# Shaping a nanobody against a bacterial cupin

An isoleucine on one target strand offers a binder two things at once: a backbone to hydrogen-bond with and a hydrophobic side chain to cover. It belongs to a bacterial cupin type-2 domain-containing protein.

Target sequence: MSKPILNLDEVELAPMGFPVPDAQAARFGASFGQIGTVVGAQKLGYNLTVVPAGKRAFPLHNHRVNEEMFFILEGRGEVRIGTQTHPIRRGDVIACPPGGVDTAHQIINTGDSDLRYLAVSTKMSPEICDYPDSGKFGVMAIAPGADGKPDIFRYVSRPGTSLDYWDGE

Starting nanobody: QVQLVESGGGLVQPGRSLRLSCAASGYISDDVPMAWYRQAPGKQRELVASIVGEDDTYYADSVKGRFTISRDNGKNTVYLQMNSLKPEDTAVYYCNVFFPEYWGQGTQVTVSS

Structure prediction before any mutation:
């Protein structure tokens, strides 16, 4: 439908599709604008992310399967990578390859104005994410369902409830 | 491809009700948030209501007590019951699935005397 070109001035921003609870709202908040789906991207996802001063969009996390890249368009702040913290500013490009918890990342707006960045990722399924700050992991898969239409599976939990492979067999 | 199709919009007088429906093309597990957003002309898109699982719901302050979000037993349709509609509720209403992110094309709601 649309042409394969979109100016960032035309991107429609929306807040996260479920709210940040009051307990977390001081630290988390962002708006997102779809780009990839609008311009016909197939294997890459990309969006505009806008983070208000003092906030961060997501928990610290890594992807075991997908690779991400961030391009800082406006503002300044910090990025956590594993146990390290690095200053970031306009023009910085950040690589987030697939890996374990030592590759986990989180962009934090430590400035006094909006932090705007382009977020790019591969779109492979299934995916596993770890969340080192809270000790959680998440799995997500999109697979054909019984009628051939896609089913979405998502589950977030903590280690320690693993069952023996033969349990119940 | 997951597709989201909204229906139920229209032109109504203030104080009346509408029920919006959003049908997903396939099964969506309980942990996947589903939501309704709206966008009035010249304004940013805002989150109106969301639901995770059976009854973990959120409502924007501007619609609390008037709007109710629900989803069916099959988990592939989400509804927005909009009561006591006001002119300020005039907007295009969008259905959303988050993680992974999908959007519907929207349905117009116009509240006008």
């Amino acid at each position: 439908m649309s042409k394969p070109i979109l100016n960032l001035d035309e991107v429609e921003l929306a807040p996260m599709g479920f709210p940040v609870p009051d307990a977390q709202a001081a630290r988390f908040g962002a708006s997102f604008g779809q780009i990839g789906t609008v311009v016909g991207a197939q294997k890459l996802g990309y969006n505009l992310t806008v983070v208000p001063a003092g906030k961060r969009a997501f928990p610290l996390h890594n992807h075991r399967v997908n690779e991400e890249m961030f391009f800082i368009l406006e503002g300044r702040g910090e990025v956590r990578i594993g146990t390290q913290t690095h200053p970031i500013r306009r023009g910085d490009v950040i690589a987030c390859p697939p890996g374990g918890v030592d590759t986990a990342h989180q962009i934090i707006n430590t400035g006094d104005s909006d932090l705007r960045y382009l977020a790019v990722s591969t779109k492979m399924s299934p995916e596993i994410c770890d969340y080192p700050d809270s000790g959680k992991f998440g799995v997500m898969a999109i697979a054909p369902g019984a009628d051939g239409k896609p089913d979405i599976f998502r589950y977030v939990s903590r280690p320690g409830t693993s069952l023996d492979y033969w349990d119940g067999e | 491809q997951v597709q989201l199709v909204e229906s139920g919009g229209g032109l109504v007088q203030p104080g009346r009700s509408l029920r919006l429906s959003c049908a997903a093309s396939g099964y969506i597990s309980d942990d996947v948030p589903m939501a309704w957003y709206r966008q009035a002309p010249g304004k940013q898109r805002e989150l109106v209501a969301s639901i995770v699982g059976e009854d973990d719901t959120y409502y924007a302050d501007s619609v609390k007590g008037r709007f109710t979000i629900s989803r069916d037993n099959g988990k592939n349709t989400v509804y927005l019951q909009m009561n006591s509609l006001k002119p300020e509720d005039t907007a295009v209403y969008y259905c959303n699935v988050f993680f992974p992110e999908y959007w519907g094309q929207g349905t117009q709601v116009t509240v006008s005397s």

Numbering runs sequentially along each chain and follows no antibody scheme. All structures and outcomes here are computed, and none has been confirmed by experiment.

That isoleucine is target Ile152. The binder's CDR1 loop runs alongside it, CDR3 reaches hydrophobic target residues including Phe18, and the framework meets the target loop from Glu12 to Gly17. Each candidate makes swaps in the parent sequence, meaning the best design so far.

## CDR1 and CDR3 around target Ile152 and Arg154

Problem: What does G26D/D31Y/F99Y do to the starting design?

Solution: It scores far below the parent sequence. Originally, binder Gly26 grazes target Pro150 and Asp151, binder Asp31 hydrogen-bonds through its backbone to target Arg154, and binder Phe99 lies against target Phe18 and Arg154. The candidate cannot be placed reliably, so no single swap can be blamed.

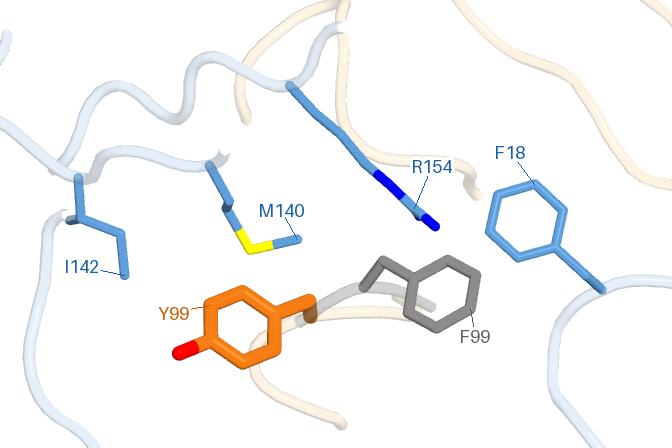
F99Y is shown with the old side chain gray, the new one orange, and target Phe18, Met140, Ile142 and Arg154 blue. The close-ups each come from a single predicted structure, whose polar contacts are dashed; the discussion ignores those that don't recur across predictions.

Problem: How does Y102N, in CDR3, fare alone?

Solution: It is predicted to be beneficial and is carried forward. Binder Tyr102 rests on target Ile152, whereas the smaller asparagine makes no lasting contact, and binder Pro100 also loses target Met140. These losses do not explain the gain.

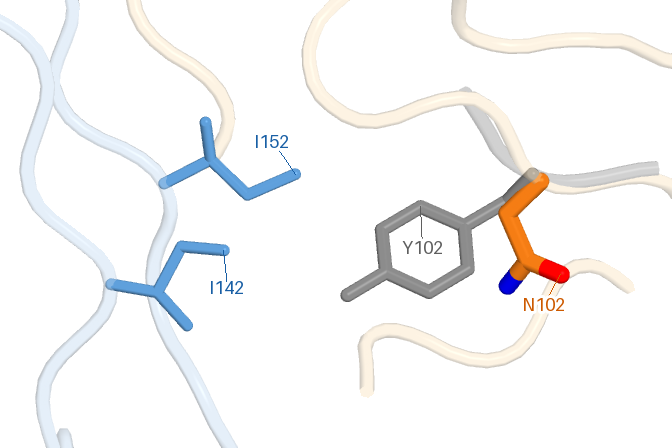
Y102N is shown beside target Ile142 and Ile152.

Problem: What follows from D31Q/V52M/E101M, one swap in each CDR?

Solution: This candidate scores above the parent sequence and replaces it. Binder Gln31 keeps the aspartate's contacts with target Arg154, while binder position 52 has no steady partner before or after. Binder Met101 retains the glutamate's contact with target Gln34, adds a backbone hydrogen bond to it, and reaches target Phe32. Methionine plausibly suits that aromatic neighbor better than a carboxylate does, though its contribution is not isolated.

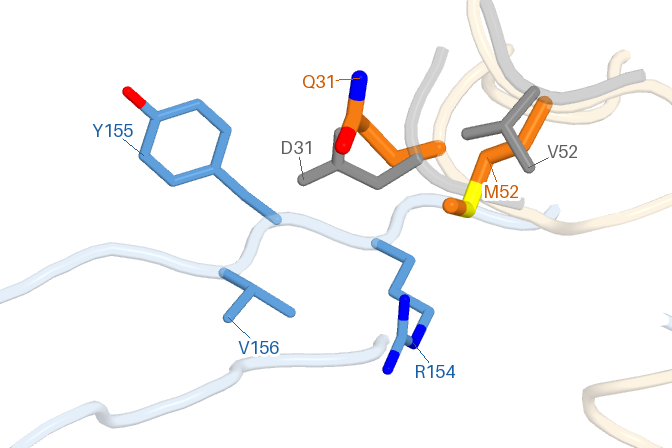
D31Q/V52M is shown with target Arg154, Tyr155 and Val156.

Problem: Where does S29Y/A35M/F99Y land?

Solution: It is predicted to be strongly deleterious. In the parent sequence, binder Ser29 hydrogen-bonds to the target backbone at Ile152 and Arg154, binder Ala35 brushes target Gly17, and binder Phe99 meets target Phe18 and Arg154. Every swap adds bulk, so crowding is possible, but no dependable arrangement emerges to show it.

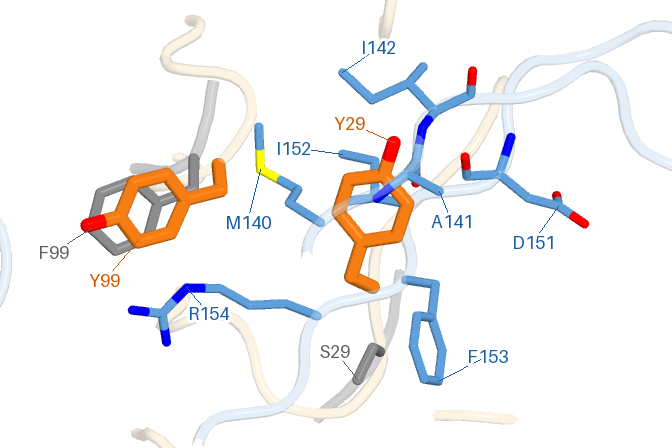
S29Y/F99Y is laid onto the parent sequence's pose, near target Met140, Ile152, Phe153 and Arg154.

## The surface around target Phe18 and its CDR1 flank

Problem: What happens with I28A/F98Y/F99M?

Solution: The candidate scores far below the parent sequence. Binder position 98 keeps target Phe18 but trades Phe32 and Phe58 for Met16 and Gly17, gaining a backbone hydrogen bond to the latter. Binder position 99 moves from target Phe18 and Arg154 to Met16 and Phe32, and binder position 28 loses target Ile152. The nanobody shifts, suggesting that the new contacts come at the expense of its hold on the strand.

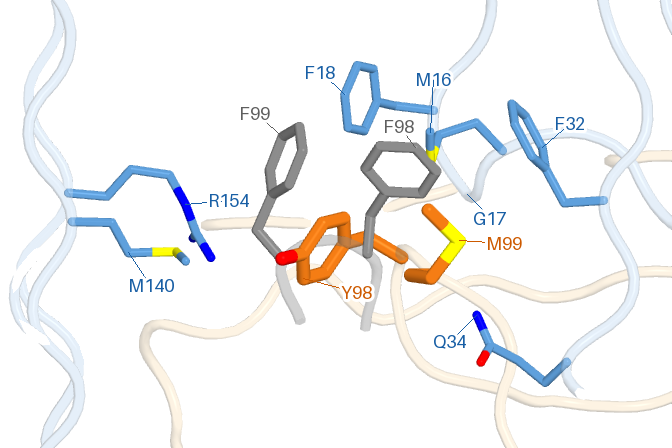
F98Y/F99M is shown among target Met16, Gly17, Phe18, Phe32 and Arg154.

Problem: What is the effect of D30S in CDR1?

Solution: It is predicted to be deleterious. Neither aspartate nor serine touches the target consistently here, so the contacts leave this result unexplained.

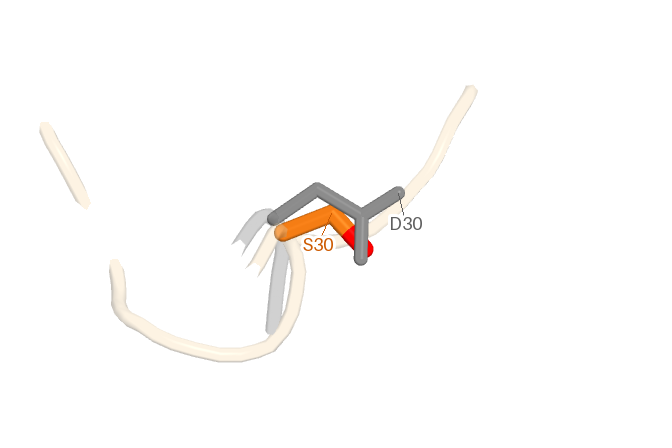
D30S is shown with no target residue close enough to draw.

Problem: How does I28Q/P33F/F98Y compare?

Solution: It scores far below the parent sequence. There, binder Ile28 covers target Ile152, binder Pro33 meets target Phe18, and binder Phe98 nestles among target Phe18, Phe32 and Phe58. Added polarity or bulk may disturb these hydrophobic contacts, although the candidate's placement is too uncertain to tell.

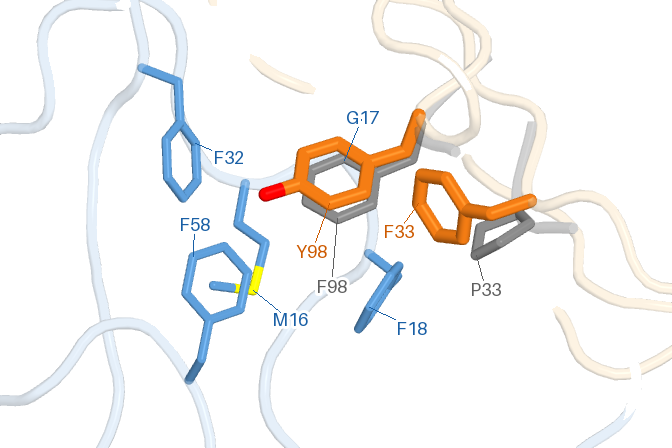
P33F/F98Y is overlaid on the parent sequence's pose beside target Phe18, Phe32 and Phe58.

Problem: What about I28L/P33K/F99I?

Solution: A strongly deleterious effect is predicted. The replaced binder residues touch target Ile152, Phe18 and Arg154, and the candidate finds no trustworthy fit. Lysine's charge may be unwelcome beside target Phe18, but either of the other changes in shape could also matter.

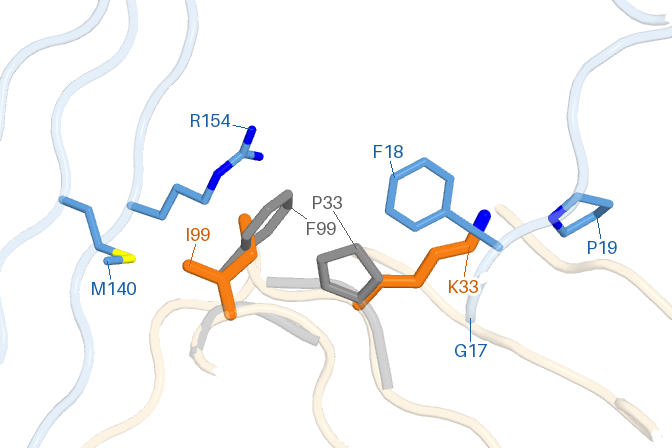
P33K/F99I is laid onto the parent sequence's pose, near target Phe18, Pro19, Met140 and Arg154.

Problem: How does the interface respond to S29T/F99E/N102D?

Solution: This candidate scores far below the parent sequence. Binder Thr29 keeps the backbone pairing with target Ile152 but loses serine's hydrogen bond to target Arg154. Binder Glu99 touches target Met140 instead of Phe18 and Arg154, forming no salt bridge, and binder position 102 loses a faint contact with target Gln34. A looser hold around target Arg154 may be responsible.

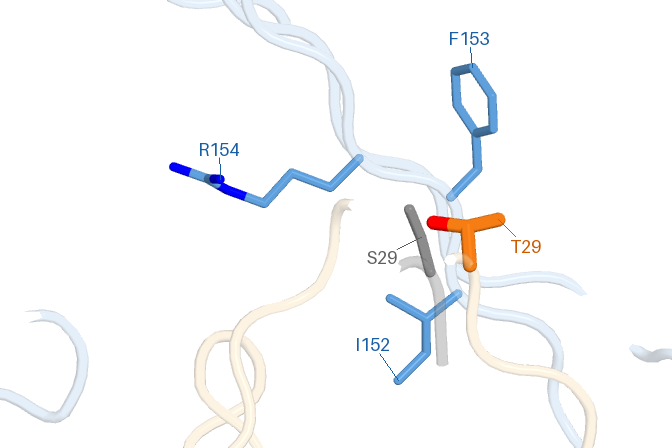
S29T is shown against target Ile152, Phe153 and Arg154.

## The edges at target Pro19 and Lys149

Problem: What comes of S50P/Y58F/F99R?

Solution: It is predicted to be strongly deleterious. Beforehand, binder Ser50 skims target residues 17 to 19, binder Tyr58 leans on target Pro19, and binder Phe99 contacts target Phe18 and Arg154. Proline might strain CDR2, and arginine might repel target Arg154, but there is no reliable complex in which to check.

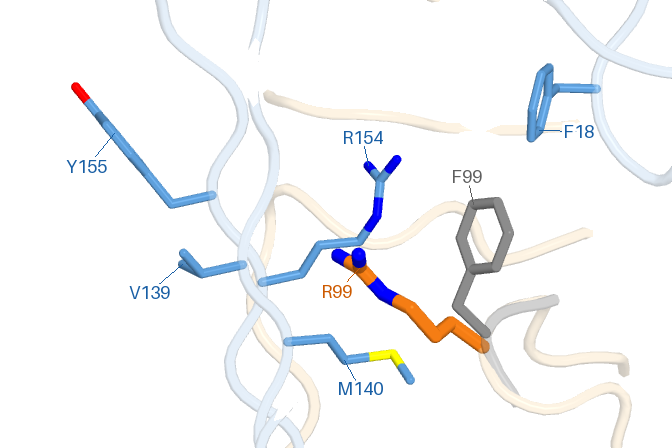
F99R is superimposed on the parent sequence's pose, with target Phe18, Met140 and Arg154.

Problem: What comes of G26N/D56G/Y58A?

Solution: The candidate scores above the parent sequence, and all three swaps are kept. Where glycine only grazes the target, binder Asn26 rests against target Lys149 and Pro150 and hydrogen-bonds to target Asp151 and the Lys149 backbone. Binder Ala58 still contacts target Pro19, which binder Gly56 now brushes. Binder Tyr27 also gains contact with target Ile152. The new hydrogen bonds are a plausible cause, though the CDR2 swaps may contribute.

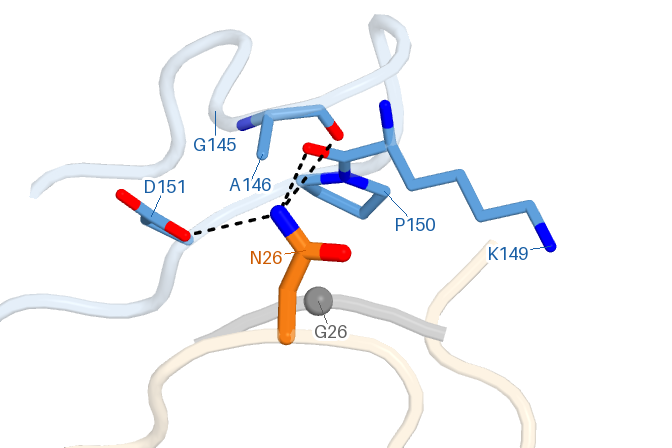
G26N is shown near target Lys149, Pro150 and Asp151.

## The paired strand and the aromatic cluster

Problem: How does S29P/Q31E/F98L fare?

Solution: It scores far below the parent sequence. Proline lacks the backbone NH that binder Ser29 may use in pairing with the target strand, and leucine may fill the space among target Met16, Phe18, Phe32 and Phe58 less well than phenylalanine. Binder Glu31 also restores a charge near target Arg154. Without a credible placement, the cause remains open.

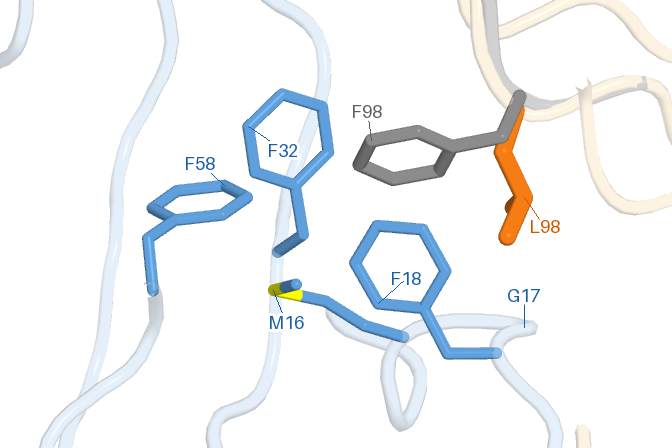
F98L is laid onto the parent sequence's pose among target Met16, Phe18, Phe32 and Phe58.

Problem: What does N26Y/S50G/F98N change?

Solution: The combination is predicted to be highly deleterious. Binder Tyr26 touches target Pro150 and Ile152 but lacks asparagine's hydrogen bonds, and binder Gly50 has a lighter contact with target Pro19 than serine does. Binder Asn98 leaves the aromatic cluster and merely skims target Met140 and Ile152. Both polar and hydrophobic losses probably count.

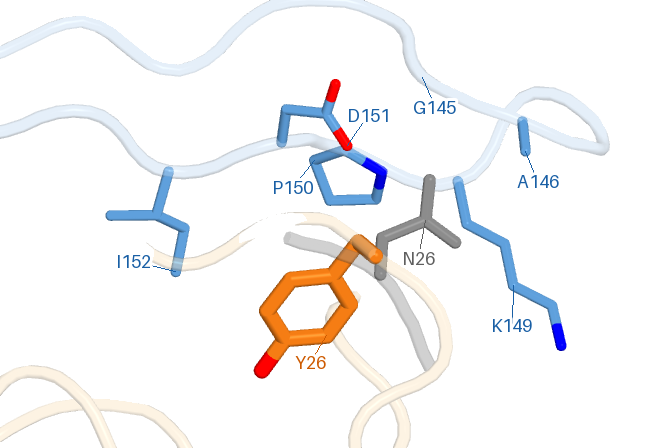
N26Y is shown with target Lys149, Pro150, Asp151 and Ile152.

Problem: Where does Y27F/S29T/T57N stand?

Solution: It scores far below the parent sequence. Binder Tyr27 and Ser29 both pair with the backbone of target Ile152 beforehand, while binder Thr57 hardly reaches target Pro19. The candidate has no convincing docked arrangement. Its threonine at position 29 also appears in an earlier low-scoring candidate, which is suggestive but not decisive.

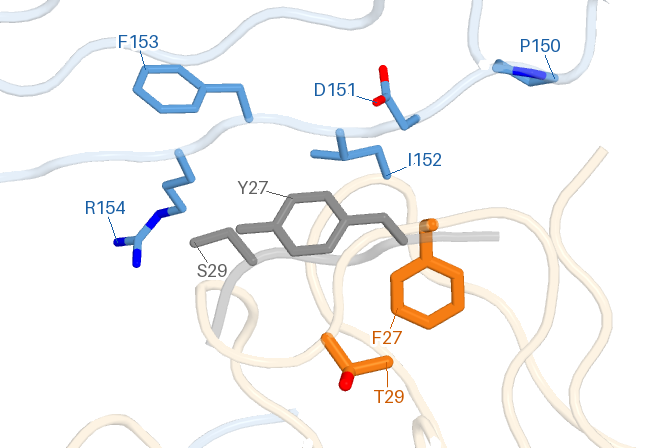
Y27F/S29T is shown along target Pro150 to Arg154.

Problem: What does S29Q do by itself?

Solution: This single swap is predicted to be strongly deleterious. Binder Gln29 preserves serine's contacts with target Ile152, Phe153 and Arg154. Elsewhere, binder Asn26 gains a hydrogen bond to the target Pro150 backbone, but binder Val2, Tyr27 and Phe98 lose packing against target Pro150, Ile152 and Phe32, respectively. The longer side chain may fit only by nudging the rest of the interface.

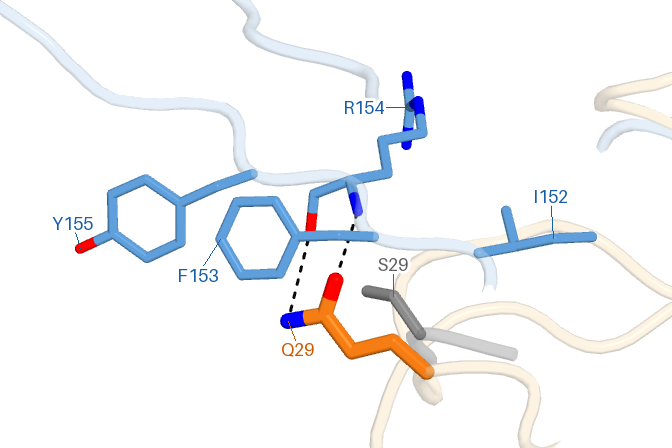
S29Q is shown beside target Ile152, Phe153, Arg154 and Tyr155.

Problem: How does N26S/Y27F/F98R compare?

Solution: It scores far below the parent sequence. Binder Ser26 replaces the hydrogen bonds to target Lys149 and Asp151 with a bond to the target Pro150 backbone. Binder Phe27 keeps its backbone bonds but no longer presses on target Ile152. Binder Arg98 retains only target Phe18 from the cluster, consistent with a charged group suiting that hydrophobic surface poorly.

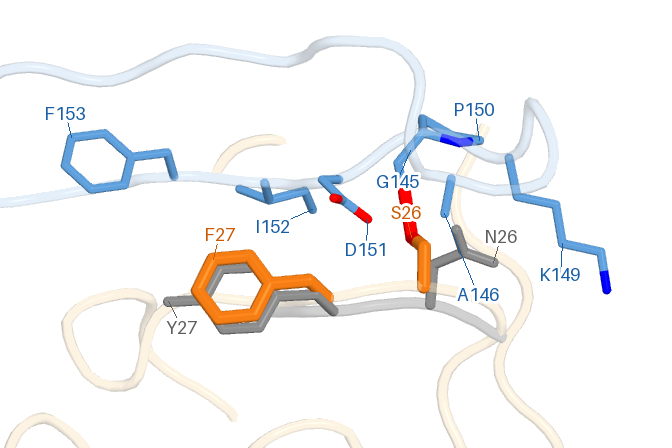
N26S/Y27F is shown near target Lys149, Pro150, Asp151 and Ile152.

## The whole interface

The best design carries G26N/D31Q/V52M/D56G/Y58A/E101M/Y102N. It scores far above the start, and its interface is predicted with moderate confidence.

Final sequence: QVQLVESGGGLVQPGRSLRLSCAASNYISDQVPMAWYRQAPGKQRELVASIMGEDGTAYADSVKGRFTISRDNGKNTVYLQMNSLKPEDTAVYYCNVFFPMNWGQGTQVTVSS

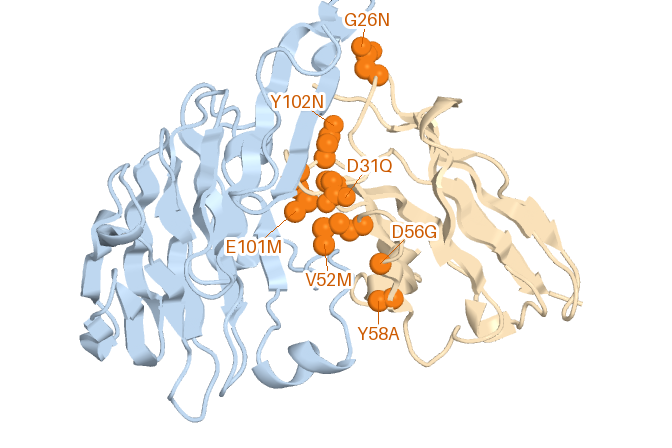
The final complex is shown with the target pale blue, the binder pale orange, and side chains that differ from the start as orange spheres.

Along the target strand, the predictions favor a CDR1 that pairs with the Ile152 backbone through binder Tyr27 and Ser29, with hydrophobic Ile28 alongside. Small serine is preferred at position 29, where glutamine alone is very costly. At the edge, the favored design has a hydrogen-bonding amide, binder Asn26, facing target Lys149 and Asp151.

Around target Phe18, they favor phenylalanines at binder positions 98 and 99, with a flexible, nonpolar methionine at 101 reaching target Phe32. These preferences, like that for Asn26, come from combined swaps. Single swaps support asparagine over tyrosine at binder position 102 and aspartate over serine at 30, for reasons the contacts do not reveal.

The predictions argue against larger side chains or proline at binder position 29, and against replacing either CDR3 phenylalanine, even with tyrosine.